The target is a minor tail protein: MSELKPFPFTIHSVEVAYPERSSKVRLGGGWSHTQKPAGPPARTFTLTFNAMKYYLNDEGLIDAEANIETNIHALDLFYQEHEQHKHFLYEHYAYGSLVVIFDVPFKTPKLLPGGDGATQSFTIQLVEIPV

The starting binder is: HSLEYYLKEIEGANDYERQVIVYQAFREVYSKLKSEERRRRARQAYSDLKSRLREARREAKSSGELEREWLRLMKEFLRRFYEEFG

Modelled complex:
């Protein structure tokens, strides 16, 4: 069994959303005060990042290895490996280790002018894999 | 964004910014590719650019020569990349 990789990036803040399930289970019976969905509800997590930047190696090329936790190139490579289907681990401060996937495609944020590699603040959305 | 947008962006940028801009152009086009074969070729093209930038750095005799050669290589990459994948 392959081990799931942990999400190692420094998160500024996280917001949790619980899905509203009743409107998603409409099978001939109408709204008769909600239908229980199949399986446990999937929470979504919106992660905000404020301190991610591009780093250059000693050859002057974009590097994915330095300062992993704040390295946006490393984050983009992490996304490329998992896309929106491969499971990984997200350590939530309150809920512990969760199995998640990326909920929306990652788009690299706009580079701030000034030549230091910093990017605009951005968000990533994860969805929990039930069970 | 178009090829013309990215070519304009790298003209006005420093060496650091140019590398990020080229990478972002690559990623934008790459994210739209549907087949694994095209994705593999796209990744190889970007890897080849990085190899050529390294080679140019080892061979450059001055920082000015390196900057001009890197810009040339990045422009060449963008044009060929958009022609094949864009």
């Amino acid at each position: 069994m392959s081990e799931l990789k942990p999400f190692p990036f420094t998160i500024h803040s996280v917001e949790v959303a619980y899905p509203e399930r009743s409107s998603k289970v409409r099978l001939g019976g109408g709204w008769s005060h909600t239908q229980k969905p199949a399986g446990p509800p999937a929470r979504t997590f919106t992660l905000t990042f404020n301190a991610m930047k591009y780093y250059l190696n000693d050859e002057g090329l974009i590097d994915a290895e330095a300062n992993i936790e704040t390295n946006i190139h490393a984050l983009d490579l992490f996304y490329q490996e998992h896309e929106q289907h491969k499971h990984f681990l997200y350590e939530h401060y309150a809920y512990g280790s969760l199995v998640v996937i990326f909920d929306v495609p990652f788009k690299t944020p706009k580079l701030l002018p000034g030549g230091d590699g910093a990017t605009q603040s951005f968000t990533i959305q994860l969805v929990e894999i039930p069970v | 964004h178009s090829l013309e947008y990215y070519l304009k962006e790298i003209e006005g940028a420093n060496d650091y910014e140019r590398q990020v801009i080229v990478y972002q152009a690559f990623r934008e086009v790459y994210s739209k590719l549907k087949s694994e074969e095209r994705r593999r070729r796209a990744r190889q093209a970007y890897s080849d650019l990085k190899s050529r930038l390294r080679e140019a750095r080892r061979e450059a005799k001055s920082s000015g020569e390196l900057e001009r050669e890197w810009l040339r290589l990045m422009k060449e990459f963008l044009r060929r990349f958009y022609e094949e994948f864009g």

Every structure and binding outcome here is a prediction, and none has been measured.

## Candidate 1

Binder Y23, on helix 2, packs against target Y54, I62, H73 and D76 and hydrogen-bonds to H73, D76 and Q80. Does Y23K damage the interface?

Yes, predicted binding suffers badly, and no reliable complex emerges. Lysine probably cannot replace a ring that combines packing with hydrogen bonding.

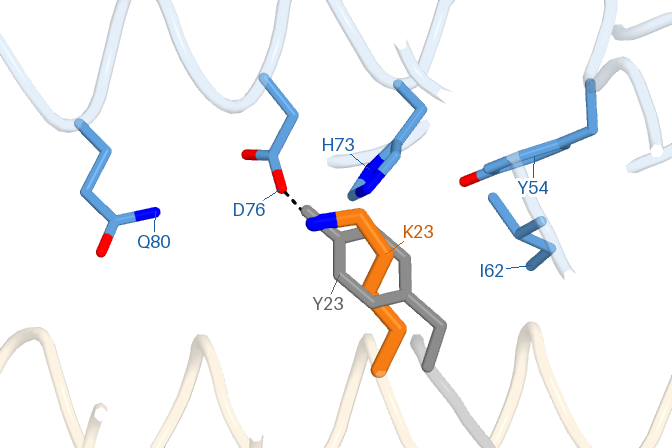
Y23K beside target Y54, I62, H73, D76 and Q80, with the old side chain gray, the new orange and the target's residues blue. Dashes in these pictures mark polar contacts in a single prediction; the discussion ignores those that don't recur across predictions.

## Candidate 2

Binder E17 (helix 2) touches target L111 and bonds to the G114 backbone, while binder L53 (helix 3) rests on target L61. How do E17V and L53E change predicted affinity?

It falls sharply, leaving no dependable pose. Losing a polar contact or placing charge against leucine could each be responsible.

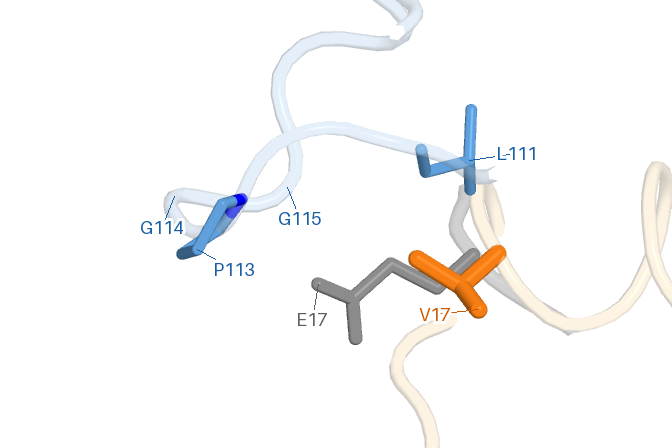
E17V near target L111, G114 and G115.

## Candidate 3

Binder R57, on helix 3, lies against target E59 and bonds to its backbone. Is complex formation favored or disfavored by R57K?

Neither, the prediction suggests. Lysine loses the bond but keeps the packing, and its positive charge probably still suits this acidic loop.

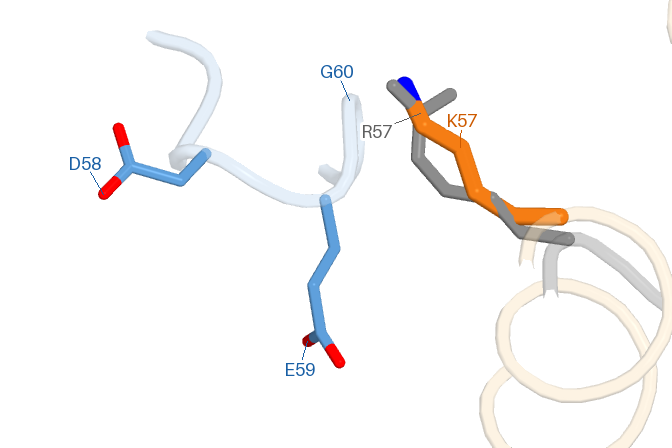
R57K beside target D58, E59 and G60.

## Candidate 4

On binder helix 2, Q19 contacts target L61 and I62 and bonds to the G60 backbone, while Y30 grazes target Q80. Do Q19I and Y30K harm the interface?

No, predicted binding benefits greatly, and this becomes the baseline. I19 gives up the bond but keeps the packing, plausibly suiting those nonpolar neighbors better, and K30 hydrogen-bonds to Q80. Either mutation or both could explain the gain.

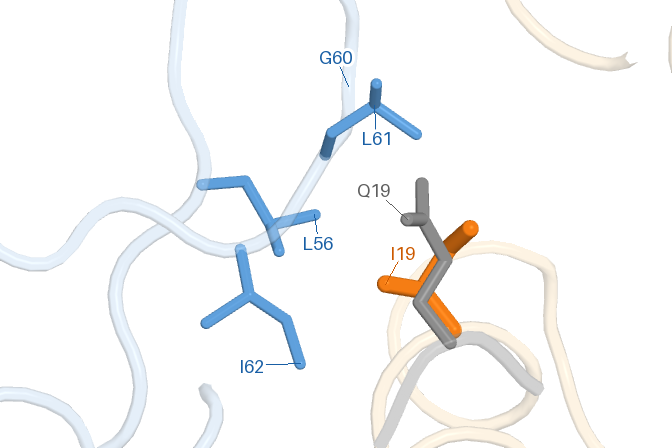
Q19I beside target L56, G60, L61 and I62.

## Candidate 5

Binder R57 now bonds to the backbones of target D58 and E59. What does R57Q do to predicted affinity?

It drops steeply. Glutamine keeps the E59 contacts but loses D58, and binder Y16 and E17 lose target G115. Since lysine was tolerated, the missing charge probably matters.

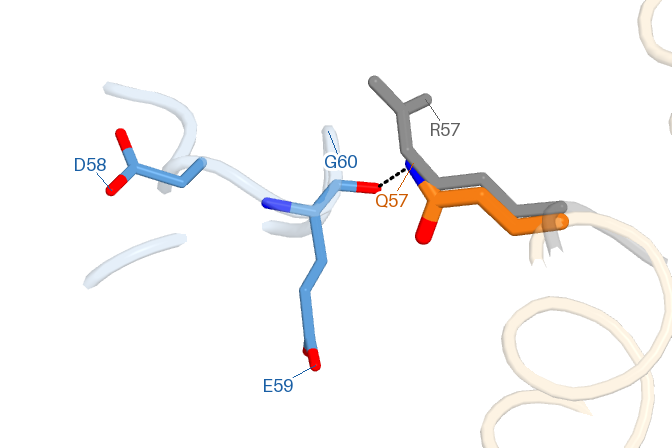
Q57 replacing R57 near target D58 and E59.

## Candidate 6

Binder Y23 touches target Y54, I62 and H73 and bonds to D76, while R57 holds the D58–E59 backbone. Do Y23F and R57Y favor the complex?

They strongly disfavor it in the prediction, and no credible pose remains. Losing the hydroxyl at 23, the charge at 57 or both may be the cause.

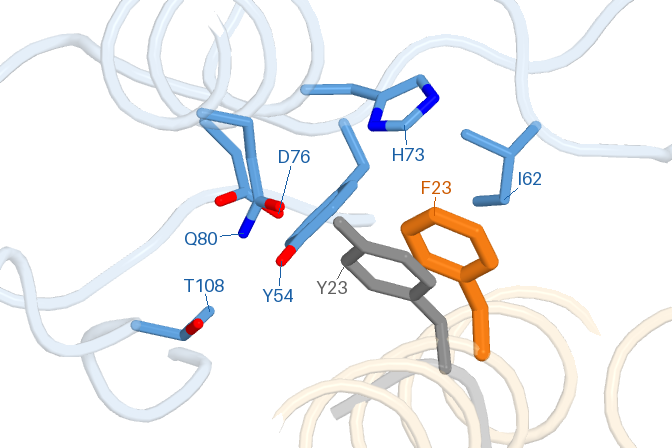
Y23F among target Y54, I62, H73 and D76.

## Candidate 7

Binder K30 hydrogen-bonds to target Q80. Is K30L damaging?

Yes, binding is expected to suffer greatly. Leucine cannot make that bond and finds no lasting target contact, suggesting that lysine's polar tip matters.

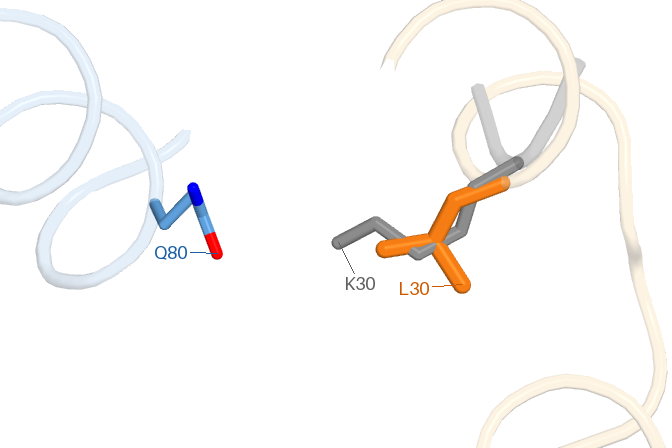
K30L near target Q80.

## Candidate 8

Binder Y23 spans target Y54, I62, H73 and D76, while K50 (helix 3) only brushes target L61. How does predicted affinity respond to Y23N and K50I?

It plunges, with no trustworthy complex. Asparagine may be too short to replace tyrosine, though K50I could contribute.

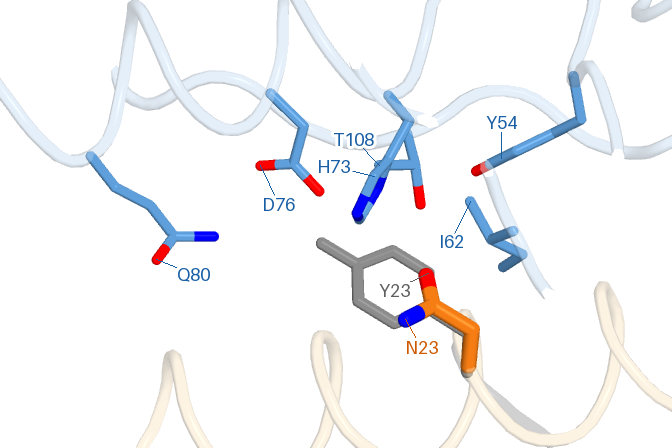
Y23N near target Y54, I62, H73 and D76.

## Candidate 9

Binder L53 sits against target L61. Is complex formation favored by L53I?

It is predicted to be disfavored. Isoleucine still touches L61, but binder I19 loses that contact and other contacts shift. Branching closer to the backbone may disturb the fit.

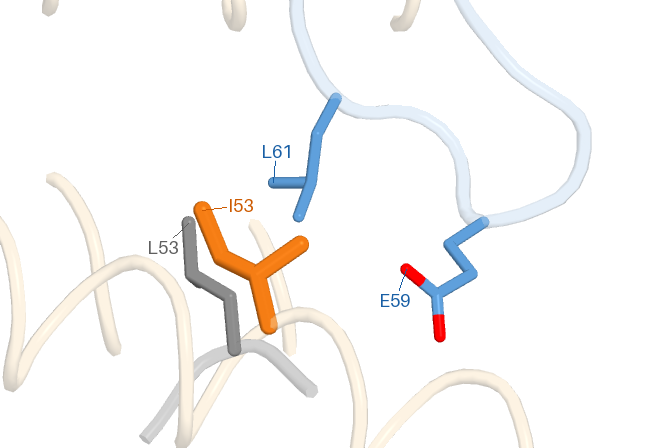
L53I beside target E59 and L61.

## Candidate 10

On binder helix 3, R54 touches target L61 and salt-bridges to E59, while R57 bonds to the D58–E59 backbone. Do R54K and R57K hurt the interface?

No, predicted binding holds, and the baseline stays. Both lysines reproduce the arginines' contacts, suggesting that charge matters more here than the exact side chain.

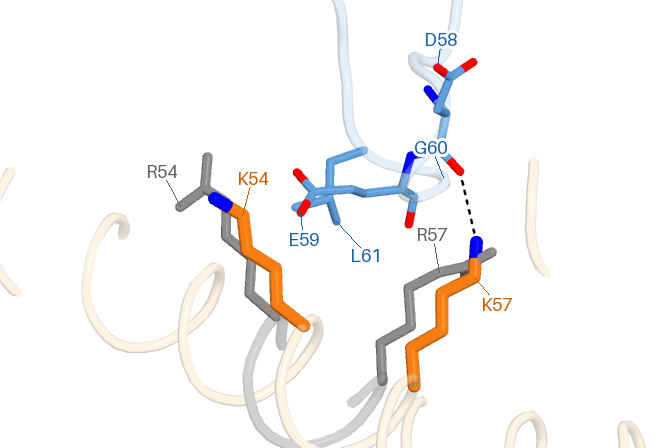
R54K and R57K beside target D58, E59 and L61.

## Candidate 11

On binder helix 2, V20 packs against target Y54 and L111, while R27 touches Q80 and salt-bridges to D76. What change in predicted affinity follows V20R and R27K?

It falls heavily, and the pose becomes uncertain. A long, charged arginine probably fits valine's nonpolar site poorly, although R27K may share the blame.

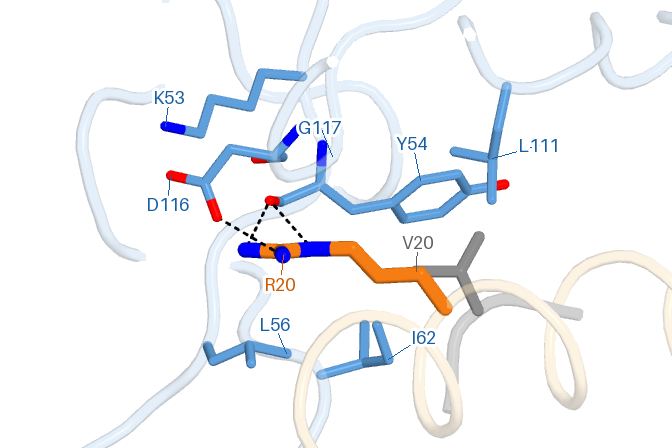
V20R near target Y54, L56, I62 and L111.

## Candidate 12

Binder E17 contacts target L111 and bonds to the backbones of G114 and G115. Does E17L favor or disfavor the complex?

The prediction strongly disfavors it. Leucine retains only packing against G115, probably leaving this glycine-rich loop without a suitable polar partner.

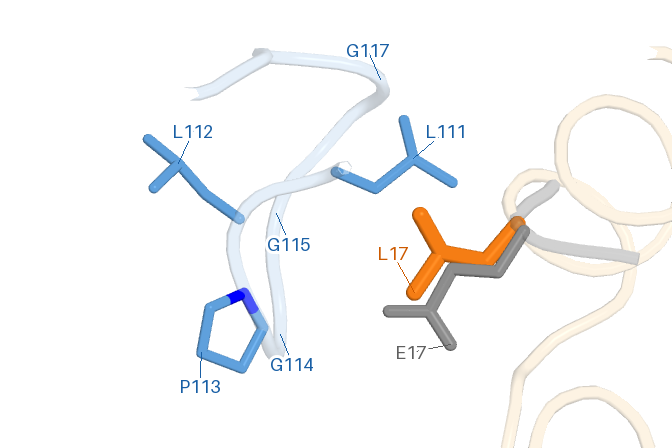
E17L beside target L111, G114 and G115.

## Candidate 13

Binder R27 lies against target D76 and Q80, forming a salt bridge with D76. Does R27A weaken the interface?

Yes, predicted binding suffers. Alanine hardly reaches D76, so the lost charge pairing and packing likely explain the decline.

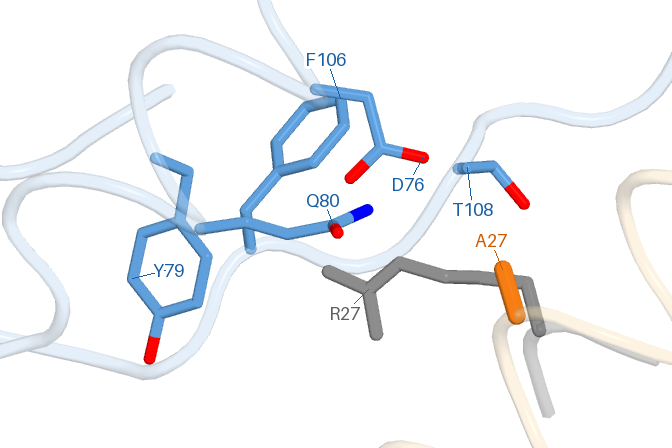
R27A near target D76 and Q80.

## Candidate 14

Binder Q24 (helix 2) touches target T108 and bonds to Y54 and the P109 backbone, while Y46 (helix 3) skims target I62. How do Q24M and Y46M affect predicted affinity?

It declines sharply, without a convincing pose. Methionine cannot reproduce glutamine's hydrogen bonds, a plausible cause, but Y46M may also matter.

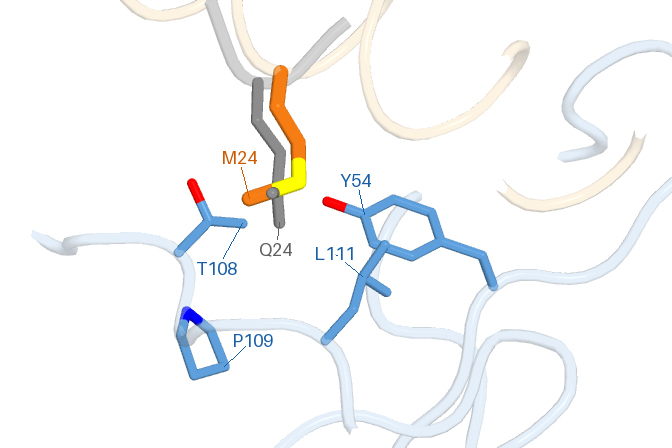
Q24M near target Y54, T108 and P109.

## Candidate 15

Binder Y23 contacts target Y54, I62, H73 and D76, and binder L53 meets target L61. Is the complex favored by Y23E and L53F?

No, it is disfavored in the prediction, and the binder sits differently. E23 touches L61 and I62 and bonds to the I62 backbone, while F53 has no stable contact. Repulsion from D76 or phenylalanine's bulk might drive the shift.

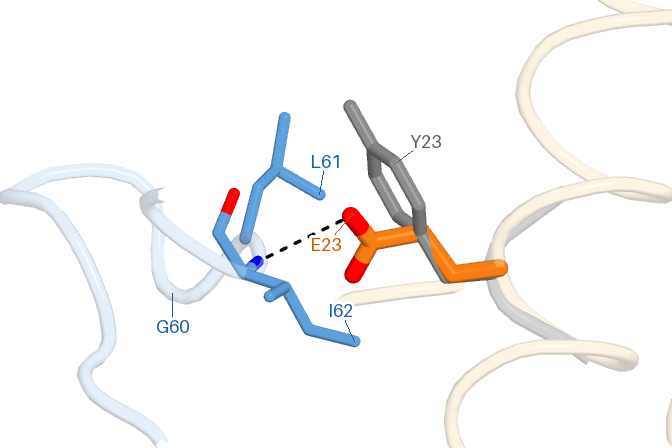
Y23E near target G60, L61 and I62, with the old binder laid onto the new pose.

## Candidate 16

Binder V20 meets target Y54 and L111, and K30 bonds to target Q80. Do V20Y and K30Q damage the interface?

Yes, predicted binding suffers severely. Y20 additionally reaches target L56, I62, D116 and G117, but binder Y16 loses its Y54 backbone bond and some packing, and Q30 scarcely meets Q80. Crowding at 20 or the lost bond at 30 may outweigh the extra contacts.

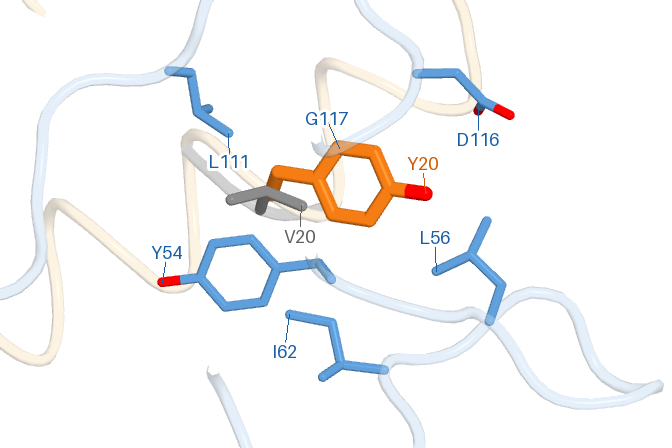
V20Y among target Y54, L56, I62, L111, D116 and G117.

## Candidate 17

Binder E17 touches target L111 and bonds to the G114–G115 backbone. What happens to predicted affinity with E17Q?

It holds steady, and the baseline stays. Glutamine keeps L111 but loses the backbone bonds, so neither they nor the charge seem essential. Polarity or shape may set it apart from leucine, though the contacts do not settle this.

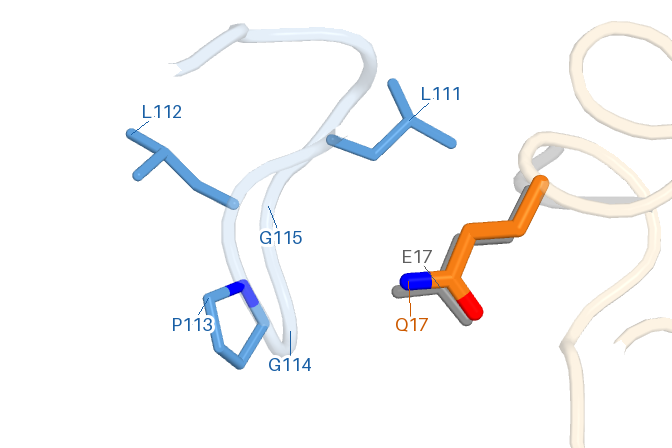
E17Q beside target L111, G114 and G115.

## Candidate 18

Binder Y16, on helix 2, packs against target L56 and G115–G117 and bonds to the Y54 and D116 backbones. Is complex formation favored or disfavored by Y16K?

It is predicted to be favored, and this becomes the baseline. Lysine keeps L56 and forms a salt bridge with D116, which probably more than repays the ring's lost contacts.

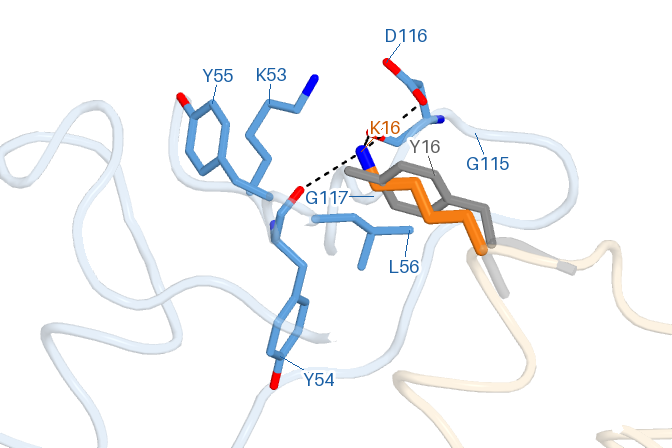
Y16K near target Y54, L56 and D116.

## What the predictions favor

The best design carries Y16K, Q19I and Y30K, and is predicted to bind far better than the start: HSLEYYLKEIEGANDKERIVIVYQAFREVKSKLKSEERRRRARQAYSDLKSRLREARREAKSSGELEREWLRLMKEFLRRFYEEFG

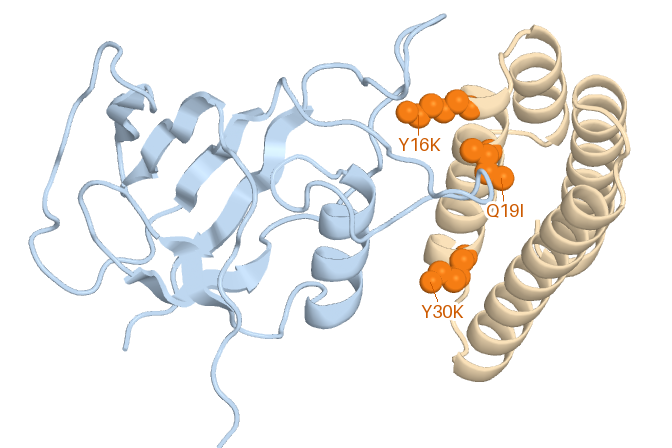
The final complex, with the target pale blue, the binder pale orange and the changed side chains as orange spheres.

The predictions favor a nonpolar core, with binder I19 against target L56, L61 and I62, compact V20 against Y54 and L111, and L53 and the untested W70 against L61. Binder Y23 appears central, offering a ring to target I62 and H73 and a hydroxyl to D76 and Q80.

Around this core, they favor positive charge facing the target's acidic residues: binder K16 at D116, R27 at D76, and arginine or lysine at 54 and 57 by the D58–E59 loop. Polar partners complete the interface, with glutamate or glutamine at binder 17, Q24 toward target Y54, T108 and P109, and K30 toward Q80.

They argue against replacing binder Y23 or L53, shortening R27, removing the charge at 57, or putting leucine at 17 or 30. Bulk at 20 and methionine at 24 also look risky, though both were tested only alongside other mutations.